Side-chain preferences of a nanobody designed against HigB

The target is the mRNA interferase HigB from Planctomycetota, with the sequence: MRVISKSRLRQFWELANQGDSKGPLSAWYTHVSDISVAWQNWGDVKSTFGNADLVGNCVVFNIGGNKYRLITRILYPSQKVFILKVMTHKEYDQDKWKEECGCFSGPPEKPEKRSTKKASPKRKGNKR

The starting binder is a nanobody (VHH), with the sequence: EVQLVESGGGVVQPGGSLRLSCAASGFTSRHSLMYWYRQAAGIERELIASISYRGGAFYVDSVKGRFTISRDNSENTMYLQMNSLRAEDTGLYYCAANSLGDILRIEPSYWGQGTLVTVSS

Here is the predicted structure of the unmutated complex.
Amino acid sequence: MRVISKSRLRQFWELANQGDSKGPLSAWYTHVSDISVAWQNWGDVKSTFGNADLVGNCVVFNIGGNKYRLITRILYPSQKVFILKVMTHKEYDQDKWKEECGCFSGPPEKPEKRSTKKASPKRKGNKR
Amino acid sequence: EVQLVESGGGVVQPGGSLRLSCAASGFTSRHSLMYWYRQAAGIERELIASISYRGGAFYVDSVKGRFTISRDNSENTMYLQMNSLRAEDTGLYYCAANSLGDILRIEPSYWGQGTLVTVSS
Repeated sequence: MRVISKSRLRQFWELANQGDSKGPLSAWYTHVSDISVAWQNWGDVKSTFGNADLVGNCVVFNIGGNKYRLITRILYPSQKVFILKVMTHKEYDQDKWKEECGCFSGPPEKPEKRSTKKASPKRKGNKR
Repeated sequence: EVQLVESGGGVVQPGGSLRLSCAASGFTSRHSLMYWYRQAAGIERELIASISYRGGAFYVDSVKGRFTISRDNSENTMYLQMNSLRAEDTGLYYCAANSLGDILRIEPSYWGQGTLVTVSS
């Protein structure tokens, strides 16, 4: 996947008292940026990182066990991962990141136009 | 019974080169990440480079452009080519590894015993 951008990870681990995030954030980057990693959907992400969470349009990774959170947005068709924010668990629990990162802003990634969503059957079909 | 064994350390003059090796045994390297850490006297171990199973590499700024990490998965061996060595590169160099499911831990689960690199005139 193309990760955009590594500099946000470096900026975080260079902050005072956040230096132990360098190892696991570097490992996350090294794995996800490898050309053989080609997530097609949330299930692929979850199968790799079982503790990851899907929150609206954001994918949240647990870094250093319970110590840090990495907030991303993944565009599967373009194979891009945007790094939105890295934070401590304390800051994460304040929930300000959801608005700041736009996790519920705008529609979900739109389906292909060929999709005929009308195929919804008349499930409530009975009239009597 | 995972074992990681480093070799290739030694004494070298400033500007010189060394190649470190890390042989892994008892560990399935499929989907693993491998790492080089170093420890100077009186300082905590620091990550200097990591490499994915497919060869994607990460370097800290202090070694970028001078050090090259590589791995040979058929031999379960990782290498660190160190060029343009400086006195500040002196230290104990550790090989480390994680399985993919553990890469987000603060520290790797498996460590070698280290190989000493001394850069002095």

The site on HigB is largely helical, running along Ser26, Ala27, Thr30 and His31 into a loop at Asp34, with a hydrophobic patch formed by Trp28, Phe49 and Ile63. The nanobody's CDR1 rests on the helix, CDR2 spans the helix and loop, and CDR3 covers the patch. All structures and outcomes described here are computed predictions, untested by experiment. Both chains are numbered sequentially, without an antibody numbering scheme, and residues belong to the binder unless assigned to HigB or the target. Each candidate is made from and compared with the best design so far, called the parent.

The first candidate is Ser50Val+Leu100Asp+Ile106Phe. In the parent, Ser50 of CDR2 hydrogen-bonds to HigB Thr30, while in CDR3 Leu100 lies against the target's His31 and Thr48, and Ile106 against its Asp20 and Gly64. Once these replacements are made, the predicted interaction is severely undermined. No reliable pose emerges. Losing a hydrogen bond, burying a charge or adding bulk could each be responsible.

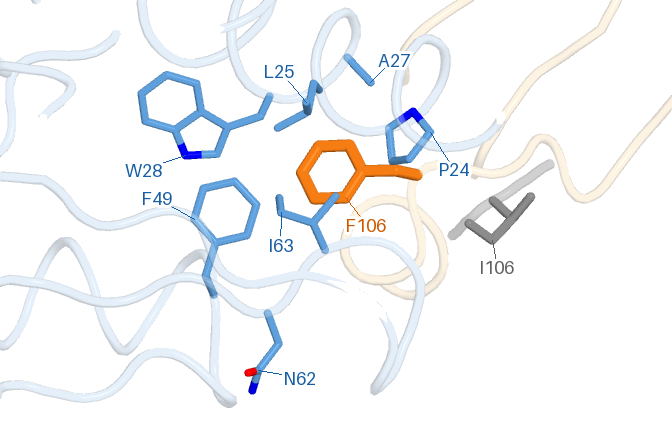
Ile106Phe is laid onto the parent's pose near HigB Pro24, Trp28 and Phe49, with the old side chain gray, the new one orange and target residues blue. Only one of the repeated predictions is pictured each time, with dashes for its possible hydrogen bonds; a bond that most other predictions lack is treated as absent in the text.

Arg105Ser shortens a CDR3 residue that only grazes HigB Pro24 and Gly64. The binder bearing it is predicted to engage the target far less tightly than the parent does, and cannot be placed with confidence. Such faint contacts do not explain the loss, although the arginine may support the shape of the loop.

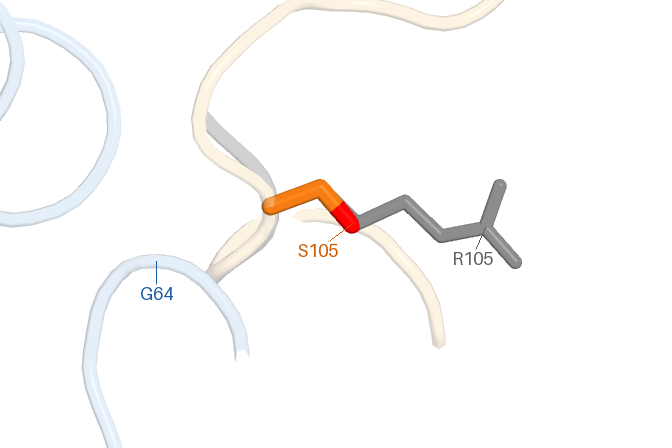
Arg105Ser is shown beside HigB Gly64.

Tyr35Trp enlarges a CDR1 ring that rests on HigB Ala27. As far as predicted binding goes, the replacement is strongly detrimental. The pose becomes uncertain, perhaps because an indole needs more room than is available so close to the helix.

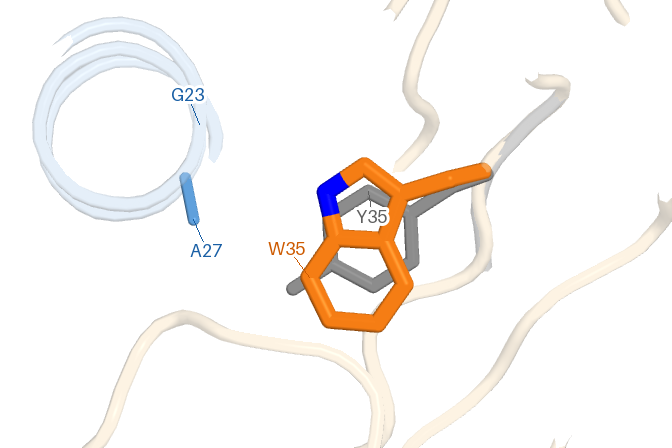
Tyr35Trp is laid onto the parent's pose beside HigB Gly23 and Ala27.

Ser50Lys+Ser52Arg+Leu104Phe alters both CDR2 and CDR3. Ser50 and Ser52 hydrogen-bond to HigB Thr30 and Asp34 respectively, and Leu104 sits in the hydrophobic patch, its backbone bonded to that of HigB Gly64. This variant's computed binding is much weaker than the parent's, with no dependable arrangement of the chains. Every new side chain is larger, so crowding is plausible, though it cannot be traced to one position.

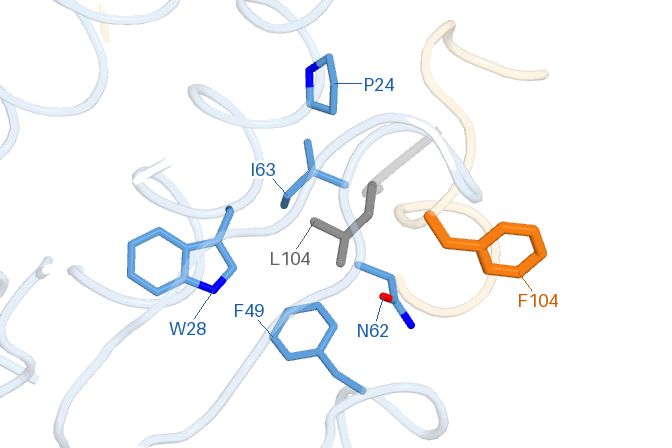
Leu104Phe is laid onto the parent's pose among HigB Trp28, Phe49 and Ile63.

Ser52Tyr+Gly56Ile+Leu104Tyr replaces the serine bonded to HigB Asp34, a CDR2 glycine that brushes the target's Thr30 and Asp34, and the leucine in the patch. The combination probably impairs binding greatly, as the prediction yields no convincing complex. Added bulk is again a possible cause, as is the loss of glycine's backbone freedom.

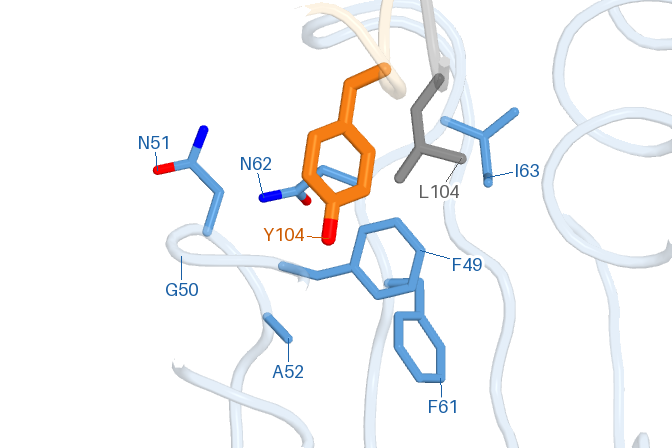
Leu104Tyr is laid onto the parent's pose near HigB Phe49, Phe61 and Ile63.

The next candidate is Tyr35Phe+Gly55Lys+Phe58Leu. Tyr35 meets HigB Ala27, while in CDR2 Gly55 skims the target's Asp34 and Phe58 lies against its Lys6, Trp13 and Ser26. With these replacements made, the modelled interaction is greatly weakened. The new contacts cannot be established. Removing the aromatic ring beside HigB Trp13 may matter, but the other changes could also contribute.

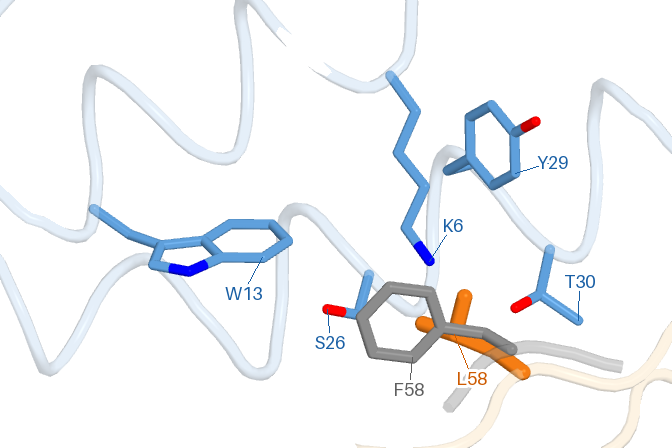
Phe58Leu is shown with HigB Lys6, Trp13 and Ser26.

Leu100His changes only the leucine that touches HigB His31 and Thr48. The resulting binder is expected to hold the target much less tightly than the parent does. It finds no clear pose, suggesting that a flat, polar imidazole substitutes poorly for an aliphatic side chain here.

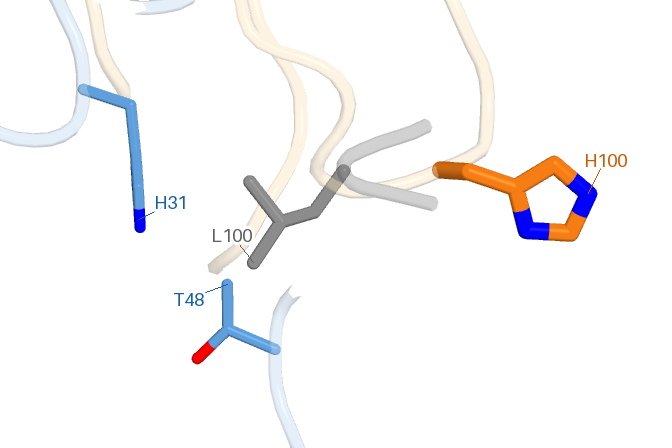
Leu100His is laid onto the parent's pose beside HigB His31 and Thr48.

Ser52Tyr, now made alone, puts a large ring where serine touches and hydrogen-bonds to HigB Asp34. For modelled binding, it is highly detrimental, and the binder's placement is unresolved. Tyrosine keeps a hydroxyl but carries it much farther from the backbone, so the likely difficulty is lack of space.

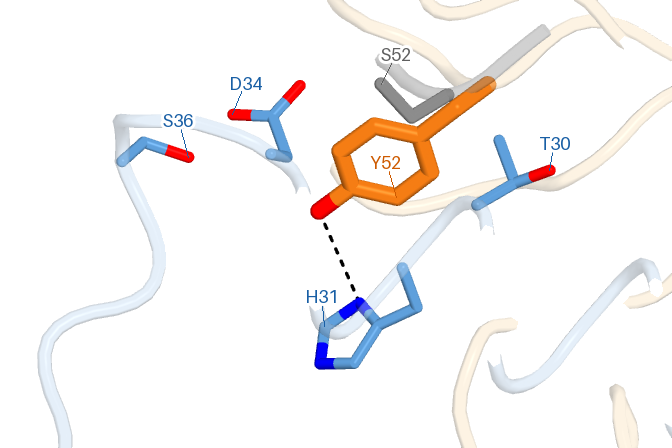
Ser52Tyr is shown with HigB Thr30, His31, Asp34 and Ser36.

Leu33Phe+Leu104Tyr+Ile106Glu replaces a CDR1 leucine lying on HigB Ala27 and Thr30, the leucine in the patch, and the isoleucine next to HigB Asp20 and Gly64. Predicted binding for this variant falls far below the parent's. Without a trustworthy pose, crowding by the rings cannot be distinguished from repulsion between the glutamate and the target's Asp20.

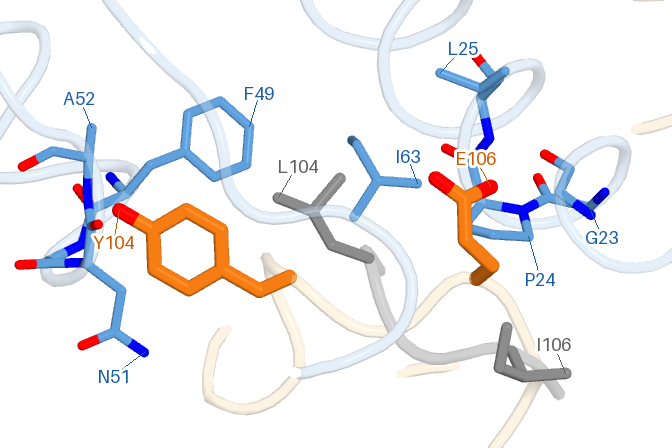
Leu104Tyr and Ile106Glu are laid onto the parent's pose near HigB Pro24, Phe49 and Ile63.

Leu100Pro+Ile106Val trims the CDR3 side chains that meet the target at His31 and Thr48 and at Asp20 and Gly64. The pair is predicted to impair binding severely, leaving no well-defined complex. Proline could distort the loop, and either smaller residue could give up packing, but their effects are not separated.

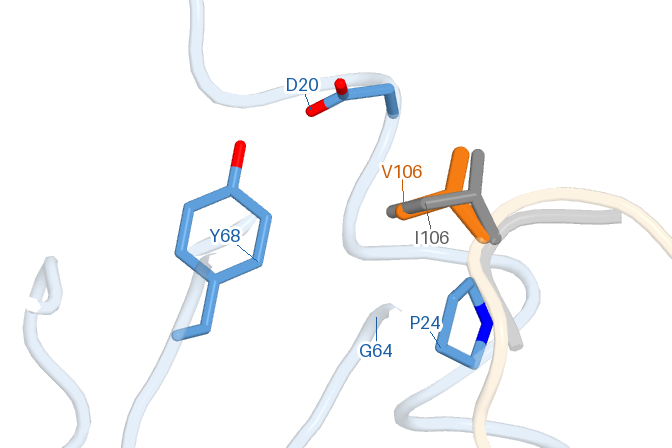
Ile106Val is shown with HigB Asp20, Pro24, Gly64 and Tyr68.

Ser52Ala removes the hydroxyl from the serine that hydrogen-bonds to HigB Asp34. Once it is made, the predicted interaction is greatly strengthened, and this candidate replaces the starting design as parent. Ala52 fits against HigB Thr30 and Asp34, while nearby Arg54 gains a backbone hydrogen bond to that aspartate and contact with HigB Ile35. The small methyl group seems to let CDR2 settle so that its backbone satisfies the aspartate, a reading consistent with the poor result for tyrosine.

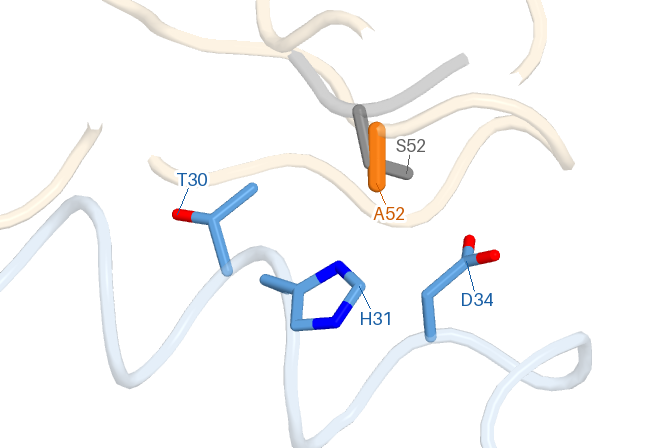
Ser52Ala is shown with HigB Thr30, His31 and Asp34.

Ile51Ser+Gly55Lys lies in the same loop. In the new parent, Ile51 scarcely reaches HigB Thr30, and the Gly55 backbone hydrogen-bonds to HigB Asp34. The binder bearing both replacements is predicted to engage the target about as tightly as the parent does, and neither is kept. Ser51 remains peripheral, while Lys55 preserves the bond and adds contact with HigB Ile35. A backbone interaction can plausibly survive a change of side chain when there is room for it.

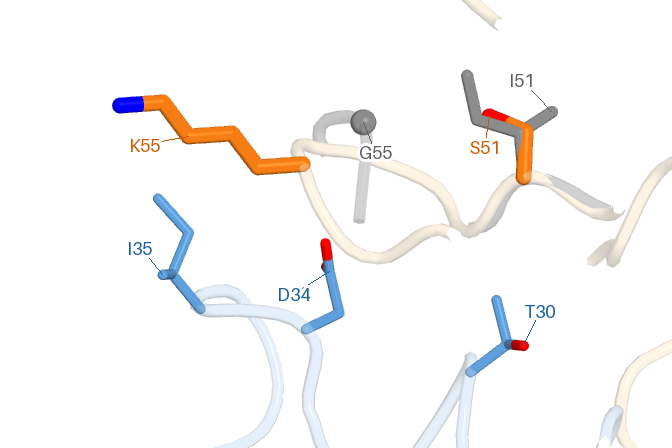
Gly55Lys and Ile51Ser are shown with HigB Thr30, Asp34 and Ile35.

Phe58Thr exchanges the ring lying against HigB Lys6, Trp13 and Ser26 for a small polar group. As far as computed binding goes, this is strongly detrimental. Thr58 touches the target's Lys6, Tyr29 and Thr30 and hydrogen-bonds to the last of these. Leu33 also gains contact with HigB His31, and the Tyr59 backbone bonds to HigB Lys6. These additions apparently cannot repay the lost packing on the target's Trp13 and Ser26, perhaps because surface hydrogen bonds largely replace bonds to water.

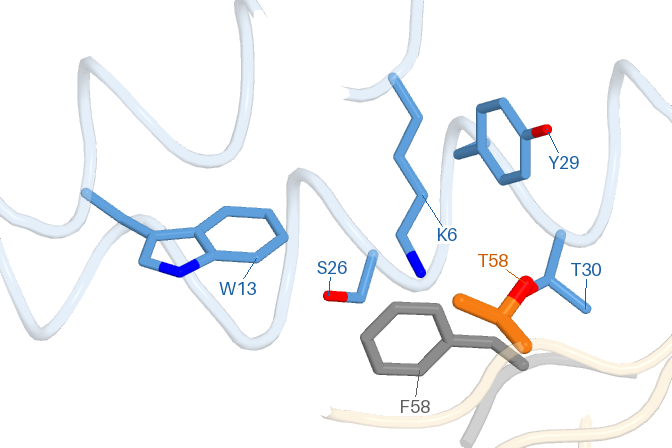
Phe58Thr is shown with HigB Lys6, Trp13, Ser26, Tyr29 and Thr30.

Ile106Leu moves the branch point of the side chain beside HigB Asp20 and Gly64. This variant's predicted binding is on par with that of the parent, which is retained. Leucine reaches the same target residues, so the two isomers appear interchangeable here.

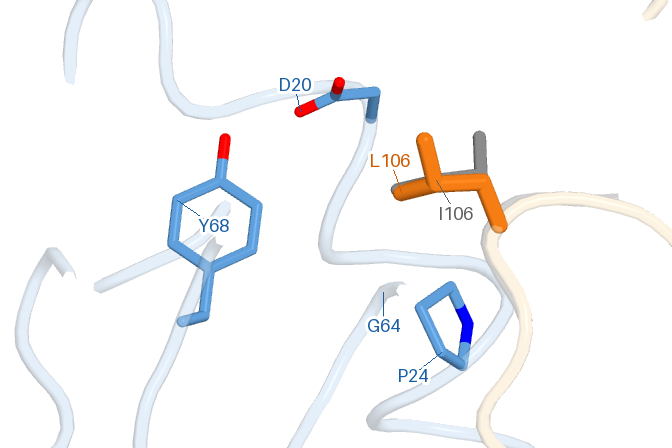
Ile106Leu is shown with HigB Asp20, Pro24, Gly64 and Tyr68.

Gly101Arg+Ile106Pro changes that same isoleucine together with a CDR3 glycine in glancing contact with HigB Thr48. By prediction, the pair probably improves binding, and it is carried forward. Arg101 still only grazes HigB Thr48, and Pro106 keeps the target's Gly64 but loses its Asp20, so the contacts do not explain the gain. Removing a glycine and adding a proline might stiffen the loop, but neither replacement can be credited alone.

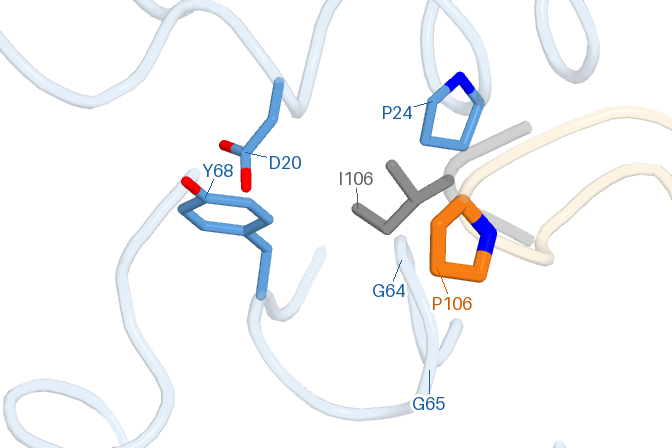
Ile106Pro is shown with HigB Asp20, Pro24, Gly64 and Gly65.

His31Ser+Gly56Ala+Pro106Leu involves every CDR. The binder's His31, in CDR1, has no persistent contact with the target, the Gly56 backbone now bonds to HigB Asp34, and Pro106 rests on HigB Gly64. Once these replacements are made, the modelled interaction is strengthened, and all are kept. Ser31 likewise makes no lasting contact, Ala56 retains the backbone bond while packing against HigB Ser33 and Asp34, and Leu106 recovers contact with HigB Asp20. The extra packing is a reasonable explanation, although the individual contributions are unknown.

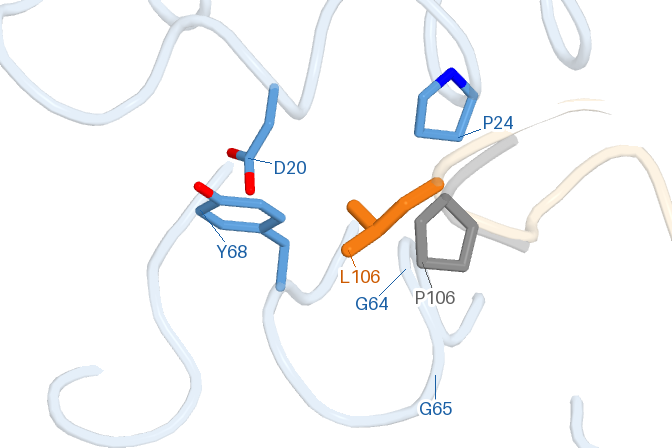
Pro106Leu is shown with HigB Asp20, Pro24, Gly64 and Tyr68.

The best design overall is therefore His31Ser+Ser52Ala+Gly56Ala+Gly101Arg+Ile106Leu, which has a confidently modelled interface and is predicted to bind far better than the starting nanobody. Its sequence is: EVQLVESGGGVVQPGGSLRLSCAASGFTSRSSLMYWYRQAAGIERELIASIAYRGAAFYVDSVKGRFTISRDNSENTMYLQMNSLRAEDTGLYYCAANSLRDILRLEPSYWGQGTLVTVSS

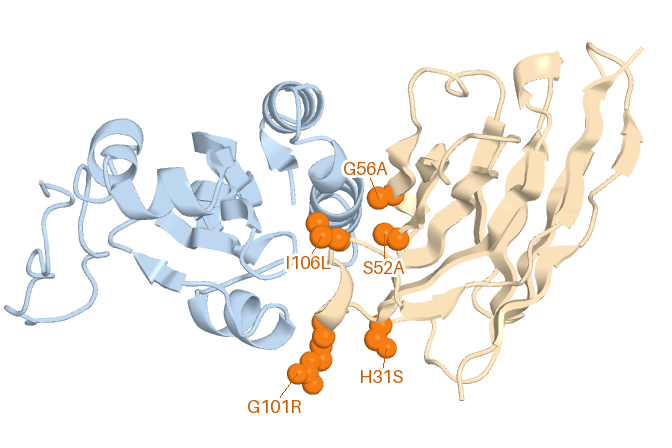
The whole final complex is shown with HigB pale blue, the binder pale orange and the side chains that differ from the start as orange spheres.

The predictions favor a binder whose CDR2 lies close against HigB Asp34 and bonds to it through the backbone of residues 54 to 56. Position 52 needs a small side chain, and alanine there is the only replacement that improves predicted binding on its own. Alanine also fits at 56, while position 55 has room for lysine. Phe58 is best left as an aromatic ring against the target's Trp13, even when a polar substitute offers new hydrogen bonds. Along the target's helix, the favored design keeps Leu33 and Tyr35 for packing and Ser50 for its bond to HigB Thr30.

In CDR3, the predictions favor aliphatic side chains, with Leu100 on HigB His31, Ile103 and Leu104 at the hydrophobic patch, and leucine or isoleucine at 106, where proline is also tolerated alongside Arg101. Arg105 is worth keeping despite its slight contact. The clearest things to avoid are larger side chains at 35 and 52, threonine at 58, histidine at 100 and serine at 105. Aromatic residues at 104 and acidic ones at 100 or 106 also look unpromising, although they appear only in combination with other replacements.